The target is an HTH luxR-type domain-containing protein from Kitasatospora: MTAADQQDAVHLTRLRDLTAQEHKLAVLVATGIGPRGIAAAPGPYRSTEAARKAVEALLRRTGARTRPQLSGWMAAAGLISAPIDTEGVAAARSGLPPRCLTILYGWADGLTTEAVARVLGLGAAQKSMAAYLRTLFLRLGVWSPEEAVVVGVLTGLVEPAPPGEAAS

The starting antibody Fv, numbered sequentially along each chain (H: heavy, L: light; target residues unprefixed): VH: QVQLVQSGAEVKKPGSSVKVSCKASGGTSSDLIISWVRQAPGQGLEWMGRILLSRGKANYAQKFQGRVTITADESTSTAYMELSSLRSEDTAVYYCASENFQEDSWRDGLAIWGQGTMVTVSS VL: DIQMTQSPSSLSASVGDRVTITCRASQGDDDFLAWYQQKPGKAPKLLIYDADKLQTGVPSRFSGSGSGTDFTFTISSLQPEDIATYYCQQQDYGDMTFGGGTKVEIK

Modelled complex:
């Protein structure tokens, strides 16, 4: 067993050791729902602040830097899933435009949308960035970075990086 | 130019559900994003959710998560909003509105509005 | 999730006055903001999109500015037909949020 295999095993164990409540929270996060939506959903988080803190704690416990990164890890481990329509399968087969793939890889690697925009030489709110996000969301049939990464993982467009590695 | 036409006014009892339709016509409607916005009498605008008409993919405002279901029938270019477990506070005008996909930006604002559908919830 | 604070909630001004309405978002870094006009009994009408872009057919006395968390809507010379309630609206990838509205009246 290599050092990389041992790190992958520890990582998967950490994800699989989540409580049922933490796993349910990760499922909600993977839908792109924010802290207010989490607080409104059935569960123990009765305020937006409690939900926000619970998500922050979940990220710390799993070692994820961002919500999309956690969602990708959970999908790759088989711990969450999403339905994928025929257009999503077709997008996976034909590939995405290179800049859309860069965005998807960046989110899966724990970069913020702002950080990915800098990688592309763009501002996060610039019209070029918005156009790439529109294309990516339309092709994958999603509304959020979390959903995009989940679909990307499930279709094989992206493979999440292990914890602790960051591309800059 | 796309036009949005909604179904007629409804009177409902508490605890029931309502389903409002929004038909898009004119122009190219396959890429439309249809949002649902409500307004209680004398109150402001509340976004409820939206759907990508061509993909049938919806997302919802946190307040309405679990009570609202937005669906689409692409073959008729029609979006539907269903609100369940109705309460008197759900008495409002319900609008559908379109985000214009023909711009370079994902968030172009709601340029086209339906006429509104009054839903009254009373016993 | 975005919270929009729109102010003032109401104002009265004279014909010809400059009217200013502000919106502040709880989260920064998003330039995707729109302004709407709504007259009683009517659906809202889009005036400004992308913070500062005038929708087709909207008079040039209406303008928008701002970025990040702070946005401003201006009527350069208030006209009688501008009596309405005005709403800002911002969105991120998964949500849209309207401000609380500003009722504009003539003195």
């Amino acid at each position: 067993m290599t050092a990389a295999d041992q790190q992958d095993a520890v990582h998967l164990t950490r994800l699989r050791d989540l409580t049922a409540q933490e796993h349910k929270l990760a499922v909600l996060v993977a839908t792109g729902i924010g802290p207010r939506g989490i607080a409104a959903a059935p569960g123990p988080y009765r305020s937006t602040e409690a939900a926000r803190k619970a998500v922050e704690a979940l990220l710390r416990r799993t070692g994820a830097r961002t919500r999309p990164q956690l969602s990708g890890w959970m999908a790759a481990a088989g711990l969450i899933s999403a339905p994928i329509d025929t257009e999503g399968v077709a997008a996976a087969r034909s590939g995405l435009p290179p800049r859309c793939l860069t965005i998807l890889y960046g989110w899966a690697d724990g970069l913020t949308t702002e950080a990915v925009a800098r990688v592309l030489g763009l501002g996060a709110a610039q019209k070029s960035m918005a156009a790439y996000l529109r294309t990516l969301f339309l092709r994958l049939g999603v509304w959020s970075p979390e959903e995009a990464v989940v679909v990307g993982v499930l279709t094989g467009l992206v493979e999440p990086a292990p914890p602790g590695e960051a591309a800059s | 130019q796309v036009q949005l036409v909604q179904s007629g006014a409804e009177v409902k009892k508490p605890g029931s559900s309502v389903k409002v339709s929004c038909k898009a016509s004119g122009g190219t409607s396959s890429d439309l994003i249809i949002s649902w916005v409500r307004q209680a009498p004398g109150q402001g605008l509340e976004w409820m959710g939206r759907i990508l008409l061509s993909r049938g993919k919806a997302n919802y405002a946190q307040k309405f998560q679990g009570r609202v279901t937005i669906t689409a029938d692409e073959s008729t270019s029609t979006a539907y909003m269903e609100l369940s477990s109705l309460r008197s506070e759900d008495t409002a005008v319900y609008y559908c509105a379109s985000e214009n996909f023909q711009e370079d930006s994902w968030r172009d604002g709601l340029a086209i509005w339906g006429q509104g559908t009054m839903v009254t919830v009373s016993s | 999730d975005i919270q929009m604070t729109q102010s003032p909630s109401s104002l009265s001004a004279s014909v010809g006055d400059r009217v200013t309405i502000t919106c502040r978002a709880s989260q920064g870094d998003d330039d995707f903001l729109a302004w709407y006009q709504q007259k009683p009994g009517k659906a809202p009408k889009l005036l400004i999109y992308d913070a500062d872009k005038l929708q087709t057919g909207v008079p040039s006395r209406f303008s928008g500015s701002g970025s990040g968390t702070d946005f401003t809507f201006t009527i350069s010379s208030l006209q009688p037909e501008d009596i309405a309630t005005y709403y800002c609206q911002q969105q991120d990838y998964g949500d849209m949020t309207f401000g609380g509205g500003t009722k504009v009246e003539i003195k």

Every structure and binding outcome here comes from computation, and none has been measured.

## Mutant 1

Q: Is H:L52M expected to increase the binder's affinity for the target?

A: Yes, a large increase is expected. In CDR-H2, leucine touches L138 and W143; methionine keeps both and adds F137, G141 and V142. Its longer, flexible chain probably fits better where this helix runs into a loop. The binder also repositions: H:D31 meets L138 and L:Q90 hydrogen-bonds to R36, while H:K57 loses its bonds to W143 and E147. This mutant becomes the reference.

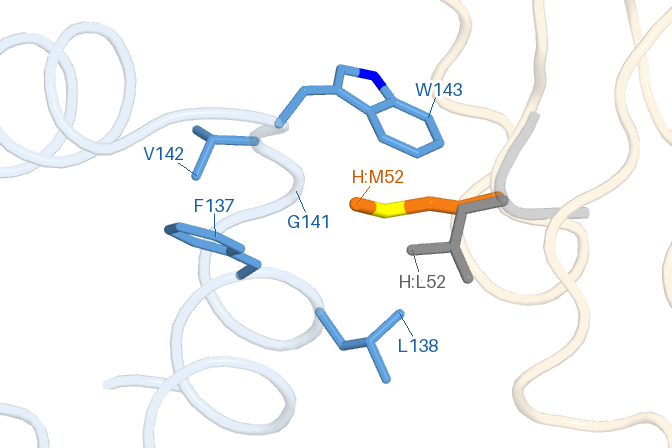
H:L52M beside F137, L138, G141, V142 and W143, with the old side chain gray, the new one orange and target residues blue. Throughout, dashed lines are the polar contacts of just the one model drawn; the discussion ignores those that don't recur across predictions.

## Mutant 2

Q: Is L:G94S predicted to be affinity-enhancing, affinity-reducing or affinity-neutral?

A: Affinity-neutral, in the model. The CDR-L3 glycine grazes G32 and I33, and serine grazes only G32, apparently too short to add anything. A change of pose restores the H:K57 salt bridge to E147 but breaks the L:Q90 bond to R36. The reference stands.

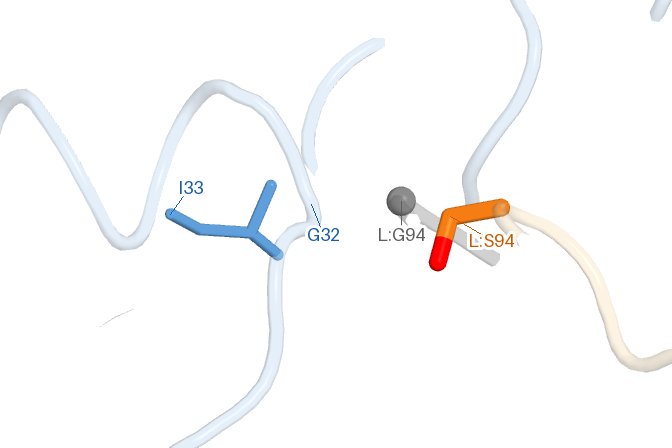
L:G94S with G32 and I33.

## Mutant 3

Q: What's the verdict on L:Y93N?

A: Neutral, with predicted binding about unchanged. This CDR-L3 tyrosine lies against F137, S144 and P145, whereas asparagine merely brushes G32. The contacts don't explain why losing the ring costs so little. Tyrosine stays.

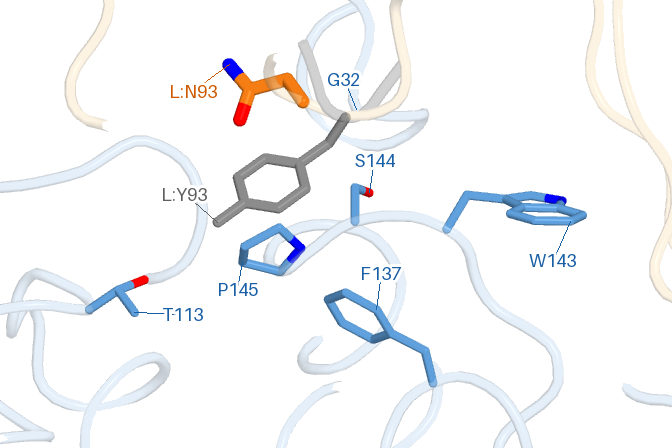
L:Y93N with G32, T113, F137, W143, S144 and P145.

## Mutant 4

Q: If the reference acquires H:K57S, which way does predicted binding move?

A: Upward, most likely. In the reference, this CDR-H2 lysine only rests against G141. Serine keeps that contact and adds a hydrogen bond to the G141 backbone, which suggests that a short hydroxyl suits this loop better than a long, charged chain. The replacement joins H:L52M in the reference.

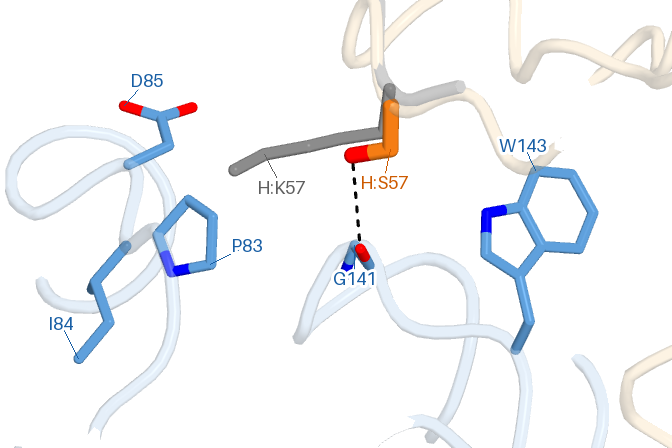
H:K57S with P83, I84, D85, G141 and W143.

## Mutant 5

Q: Suppose we drop H:D108W from the panel. Would we miss a better predicted binder?

A: No, drop it; predicted binding declines. The CDR-H3 aspartate has no lasting target contact, and tryptophan only skims A130. The bulky ring finds almost nothing to bury itself against and may disturb its own loop.

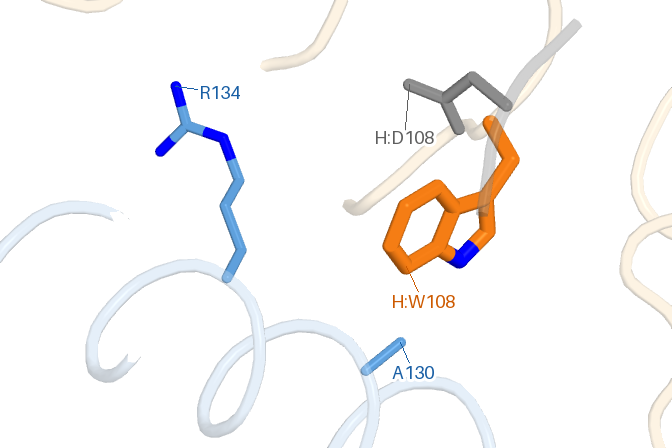
H:D108W with A130 and R134.

## Mutant 6

Q: Is L:Y93D expected to increase affinity?

A: No; a decrease is expected. Aspartate gives up the tyrosine's contacts with F137, S144 and P145 for glancing ones with G32 and G34. The pose moves, separating H:E103 from K127 and H:W106 from L133. A small carboxylate is probably a poor substitute on this largely nonpolar patch, and the reference is unchanged.

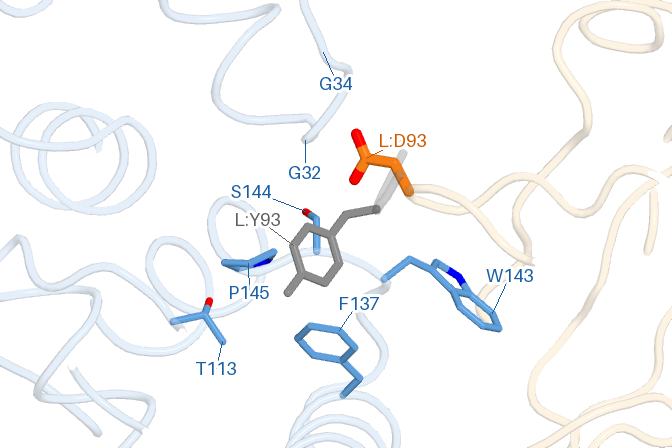
L:Y93D with G32, G34, T113, F137, W143, S144 and P145.

## Mutant 7

Q: How should we categorise the predicted effect of H:N100E?

A: Strongly affinity-reducing. Neither residue holds a contact with the target from this CDR-H3 position. Although H:S57 gains a hydrogen bond to W143, H:E103 leaves K127 and H:W106 leaves L133. The harm may be indirect, with the extra charge reshaping an already acidic loop. Asparagine stays.

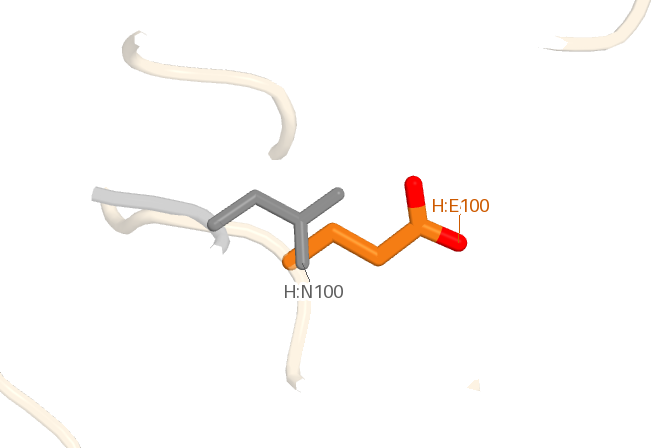
H:N100E, with no target residue near enough to draw.

## Mutant 8

Q: What's the verdict on L:K53D?

A: Unfavourable, with weaker predicted binding. The CDR-L2 lysine has no stable partner, while aspartate forms a salt bridge with K127. But the binder shifts, bringing L:D1 against R36 and G37 and pulling H:M52 off F137 and H:E103 off K127. The new charge pair apparently fails to repay those losses, and it is not kept.

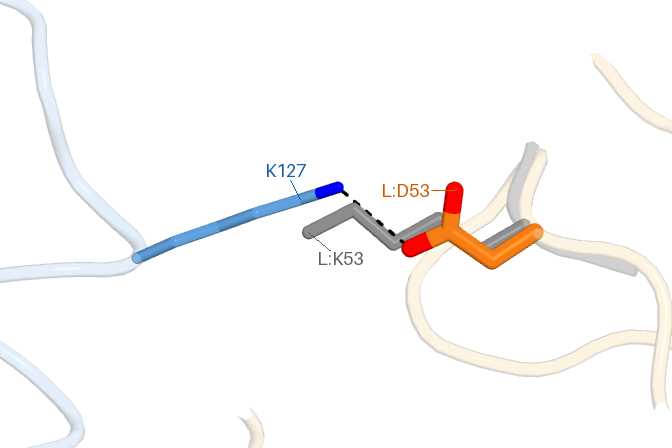
L:K53D with K127, the old binder overlaid on the new pose.

## Mutant 9

Q: If the reference acquires L:D31T, where does predicted binding go?

A: Downward, most likely. Neither aspartate nor threonine engages the target steadily from this CDR-L1 position. H:W106 loses its contact with L133, but no local interaction explains the decline. Aspartate stays.

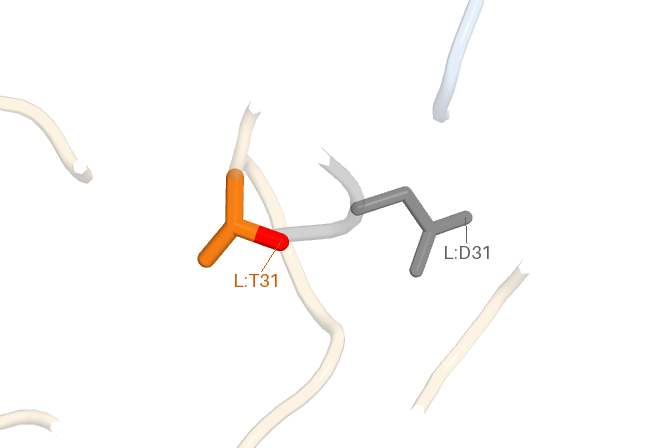
L:D31T, the old binder overlaid on the new pose, with no target residue near enough to draw.

## Mutant 10

Q: Would dropping L:Y93T mean missing a better predicted binder?

A: No, drop it; binding is computed to weaken. Threonine touches G32 and keeps S144, but loses the tyrosine's F137 and P145. H:M52 also comes away from F137. A short, branched side chain seems unable to span the surface that the ring covers.

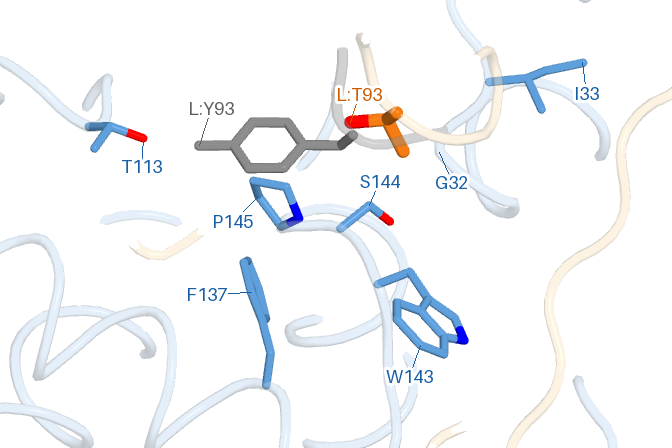
L:Y93T with G32, I33, T113, F137, W143, S144 and P145.

## Mutant 11

Q: With H:K57S now in the reference, is L:Y93N expected to increase affinity?

A: No; a decrease is expected. Asparagine settles against I33 and abandons F137, S144 and P145. The same replacement is neutral in mutant 3, so the ring's value may depend on the rest of the binder. Tyrosine remains, since no smaller residue tried here improves on it.

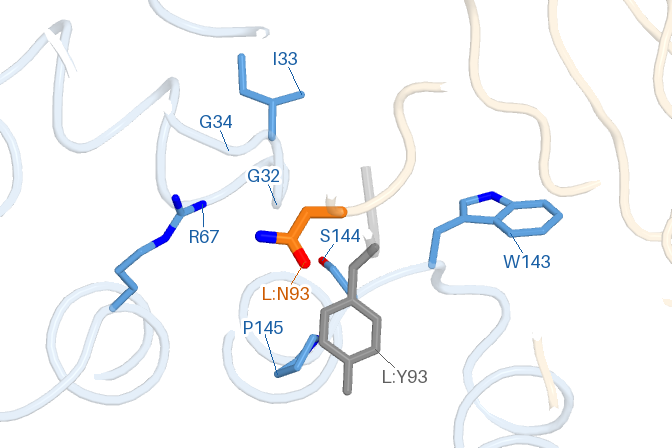
L:Y93N with G32, I33, G34, R67, W143, S144 and P145.

## Mutant 12

Q: Which predicted category fits L:G94R?

A: Affinity-enhancing. Where glycine only grazes G32 and I33, arginine lies along G32, I33, W143 and E147, hydrogen-bonds to the T31 backbone and forms a salt bridge with E147. H:I33 also gains contact with L138. Length and positive charge probably supply what serine lacks here. The replacement is carried into the reference.

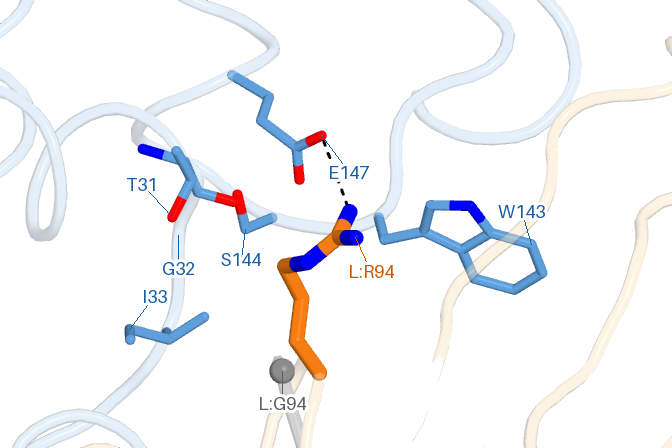
L:G94R with T31, G32, I33, W143, S144 and E147.

## Mutant 13

Q: What's the verdict on H:D31S?

A: Very unfavourable, with much weaker predicted binding. The CDR-H1 aspartate leans on L138, a contact that serine loses. In the altered pose, H:R55 loses its hydrogen bond to the L138 backbone, H:F101 leaves R134, and H:R50 sits near the like-charged R134. Aspartate may help position the heavy chain on this helix, and it stays.

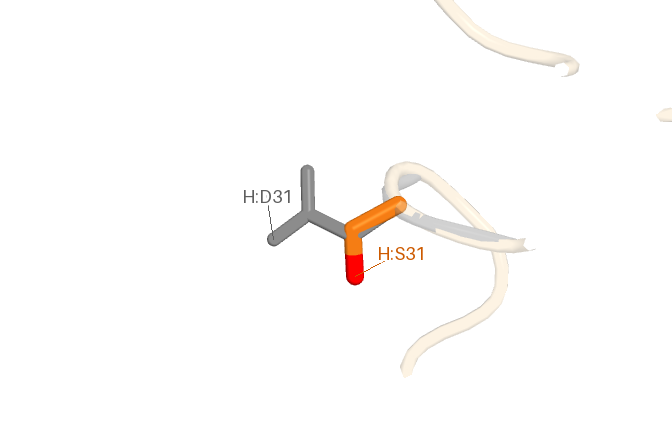
H:D31S, the old binder overlaid on the new pose, with no target residue near enough to draw.

## Mutant 14

Q: If the reference acquires L:D29I, which way does predicted binding move?

A: Sharply downward, most likely. This CDR-L1 aspartate pairs with R67, despite lying near the acidic E146; isoleucine engages neither. The binder reorients, losing the contacts of H:F101 with R134, H:W106 with F137 and L:Q90 with R36. The salt bridge appears to outweigh the nearby repulsion, and the reference stands.

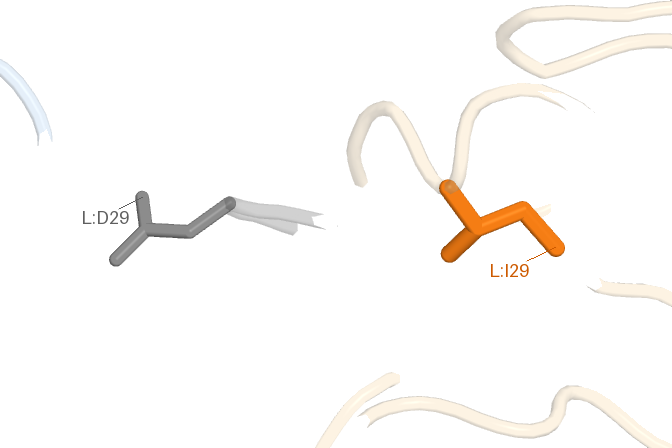
L:D29I, the old binder overlaid on the new pose, with no target residue near enough to draw.

## Mutant 15

Q: With L:G94R now in the reference, would dropping L:D31T mean missing a better predicted binder?

A: No, drop it; predicted binding falls steeply. Aspartate now forms a salt bridge with R36, which uncharged threonine cannot. As the pose changes, H:E99 pairs with R134, but H:W106 leaves A130 and F137, and L:Q90 lets go of R36. The lost bridge may explain why the penalty exceeds that of mutant 9.

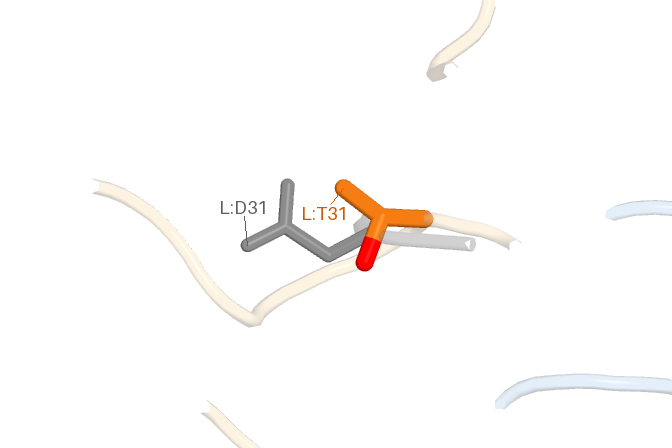
L:D31T, the old binder overlaid on the new pose, with no target residue near enough to draw.

## Mutant 16

Q: Is L:Q90N expected to increase affinity?

A: No; a decrease is expected. The CDR-L3 glutamine rests against R36 and hydrogen-bonds to it. Asparagine offers the same amide one carbon shorter and apparently cannot reach. L:D92 also loses its salt bridge to R36. Glutamine stays.

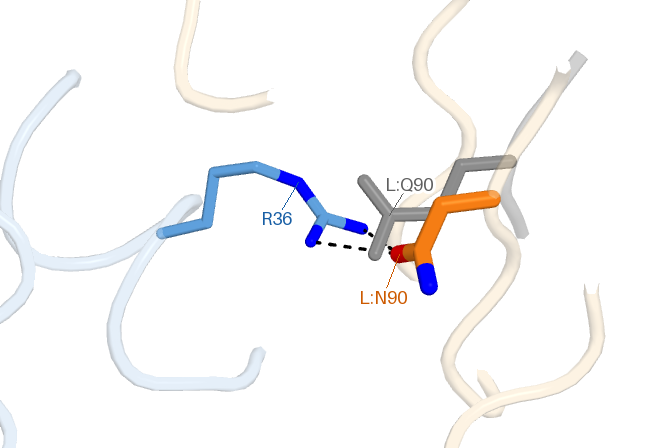
L:Q90N with R36.

## What the target wants

The best design is mutant 12, H:L52M/H:K57S/L:G94R, predicted to bind far better than the start: VH: QVQLVQSGAEVKKPGSSVKVSCKASGGTSSDLIISWVRQAPGQGLEWMGRIMLSRGSANYAQKFQGRVTITADESTSTAYMELSSLRSEDTAVYYCASENFQEDSWRDGLAIWGQGTMVTVSS VL: DIQMTQSPSSLSASVGDRVTITCRASQGDDDFLAWYQQKPGKAPKLLIYDADKLQTGVPSRFSGSGSGTDFTFTISSLQPEDIATYYCQQQDYRDMTFGGGTKVEIK

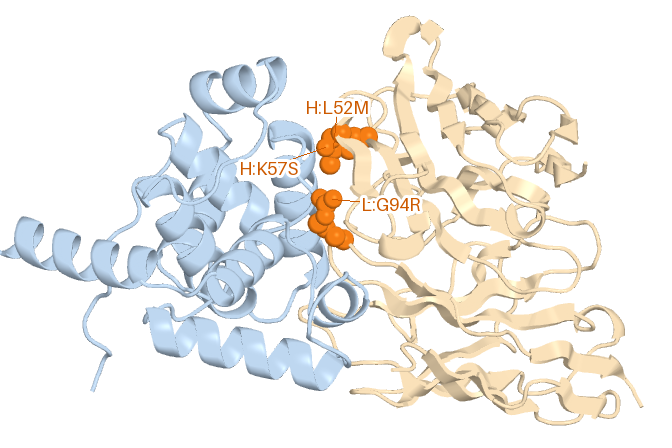
The whole final complex, with the target pale blue, the binder pale orange and side chains that differ from the start as orange spheres.

The predictions favour close coverage of the target from F137 to P145: a flexible hydrophobic chain at H:52, a small hydrogen-bonding one at H:57 for the G141 backbone, and an aromatic ring at L:93. H:D31 against L138 is worth keeping. H:I33, H:F101 and H:W106 add nonpolar contact around this region, though none is tested by replacement.

Beside that patch, the predictions favour complementary charge with enough reach. Arginine at L:94 spans from T31 to E147, and aspartate at L:29 meets R67. R36 is surrounded by L:D31, L:D92, L:D95 and the full-length amide of L:Q90.

They disfavour removing the aspartates at L:29, L:31 or H:31, shortening L:90 or L:93, and adding bulk at H:108 or negative charge at H:100. Even a new salt bridge, as at L:53, can leave predicted binding weaker when established contacts are lost along with it.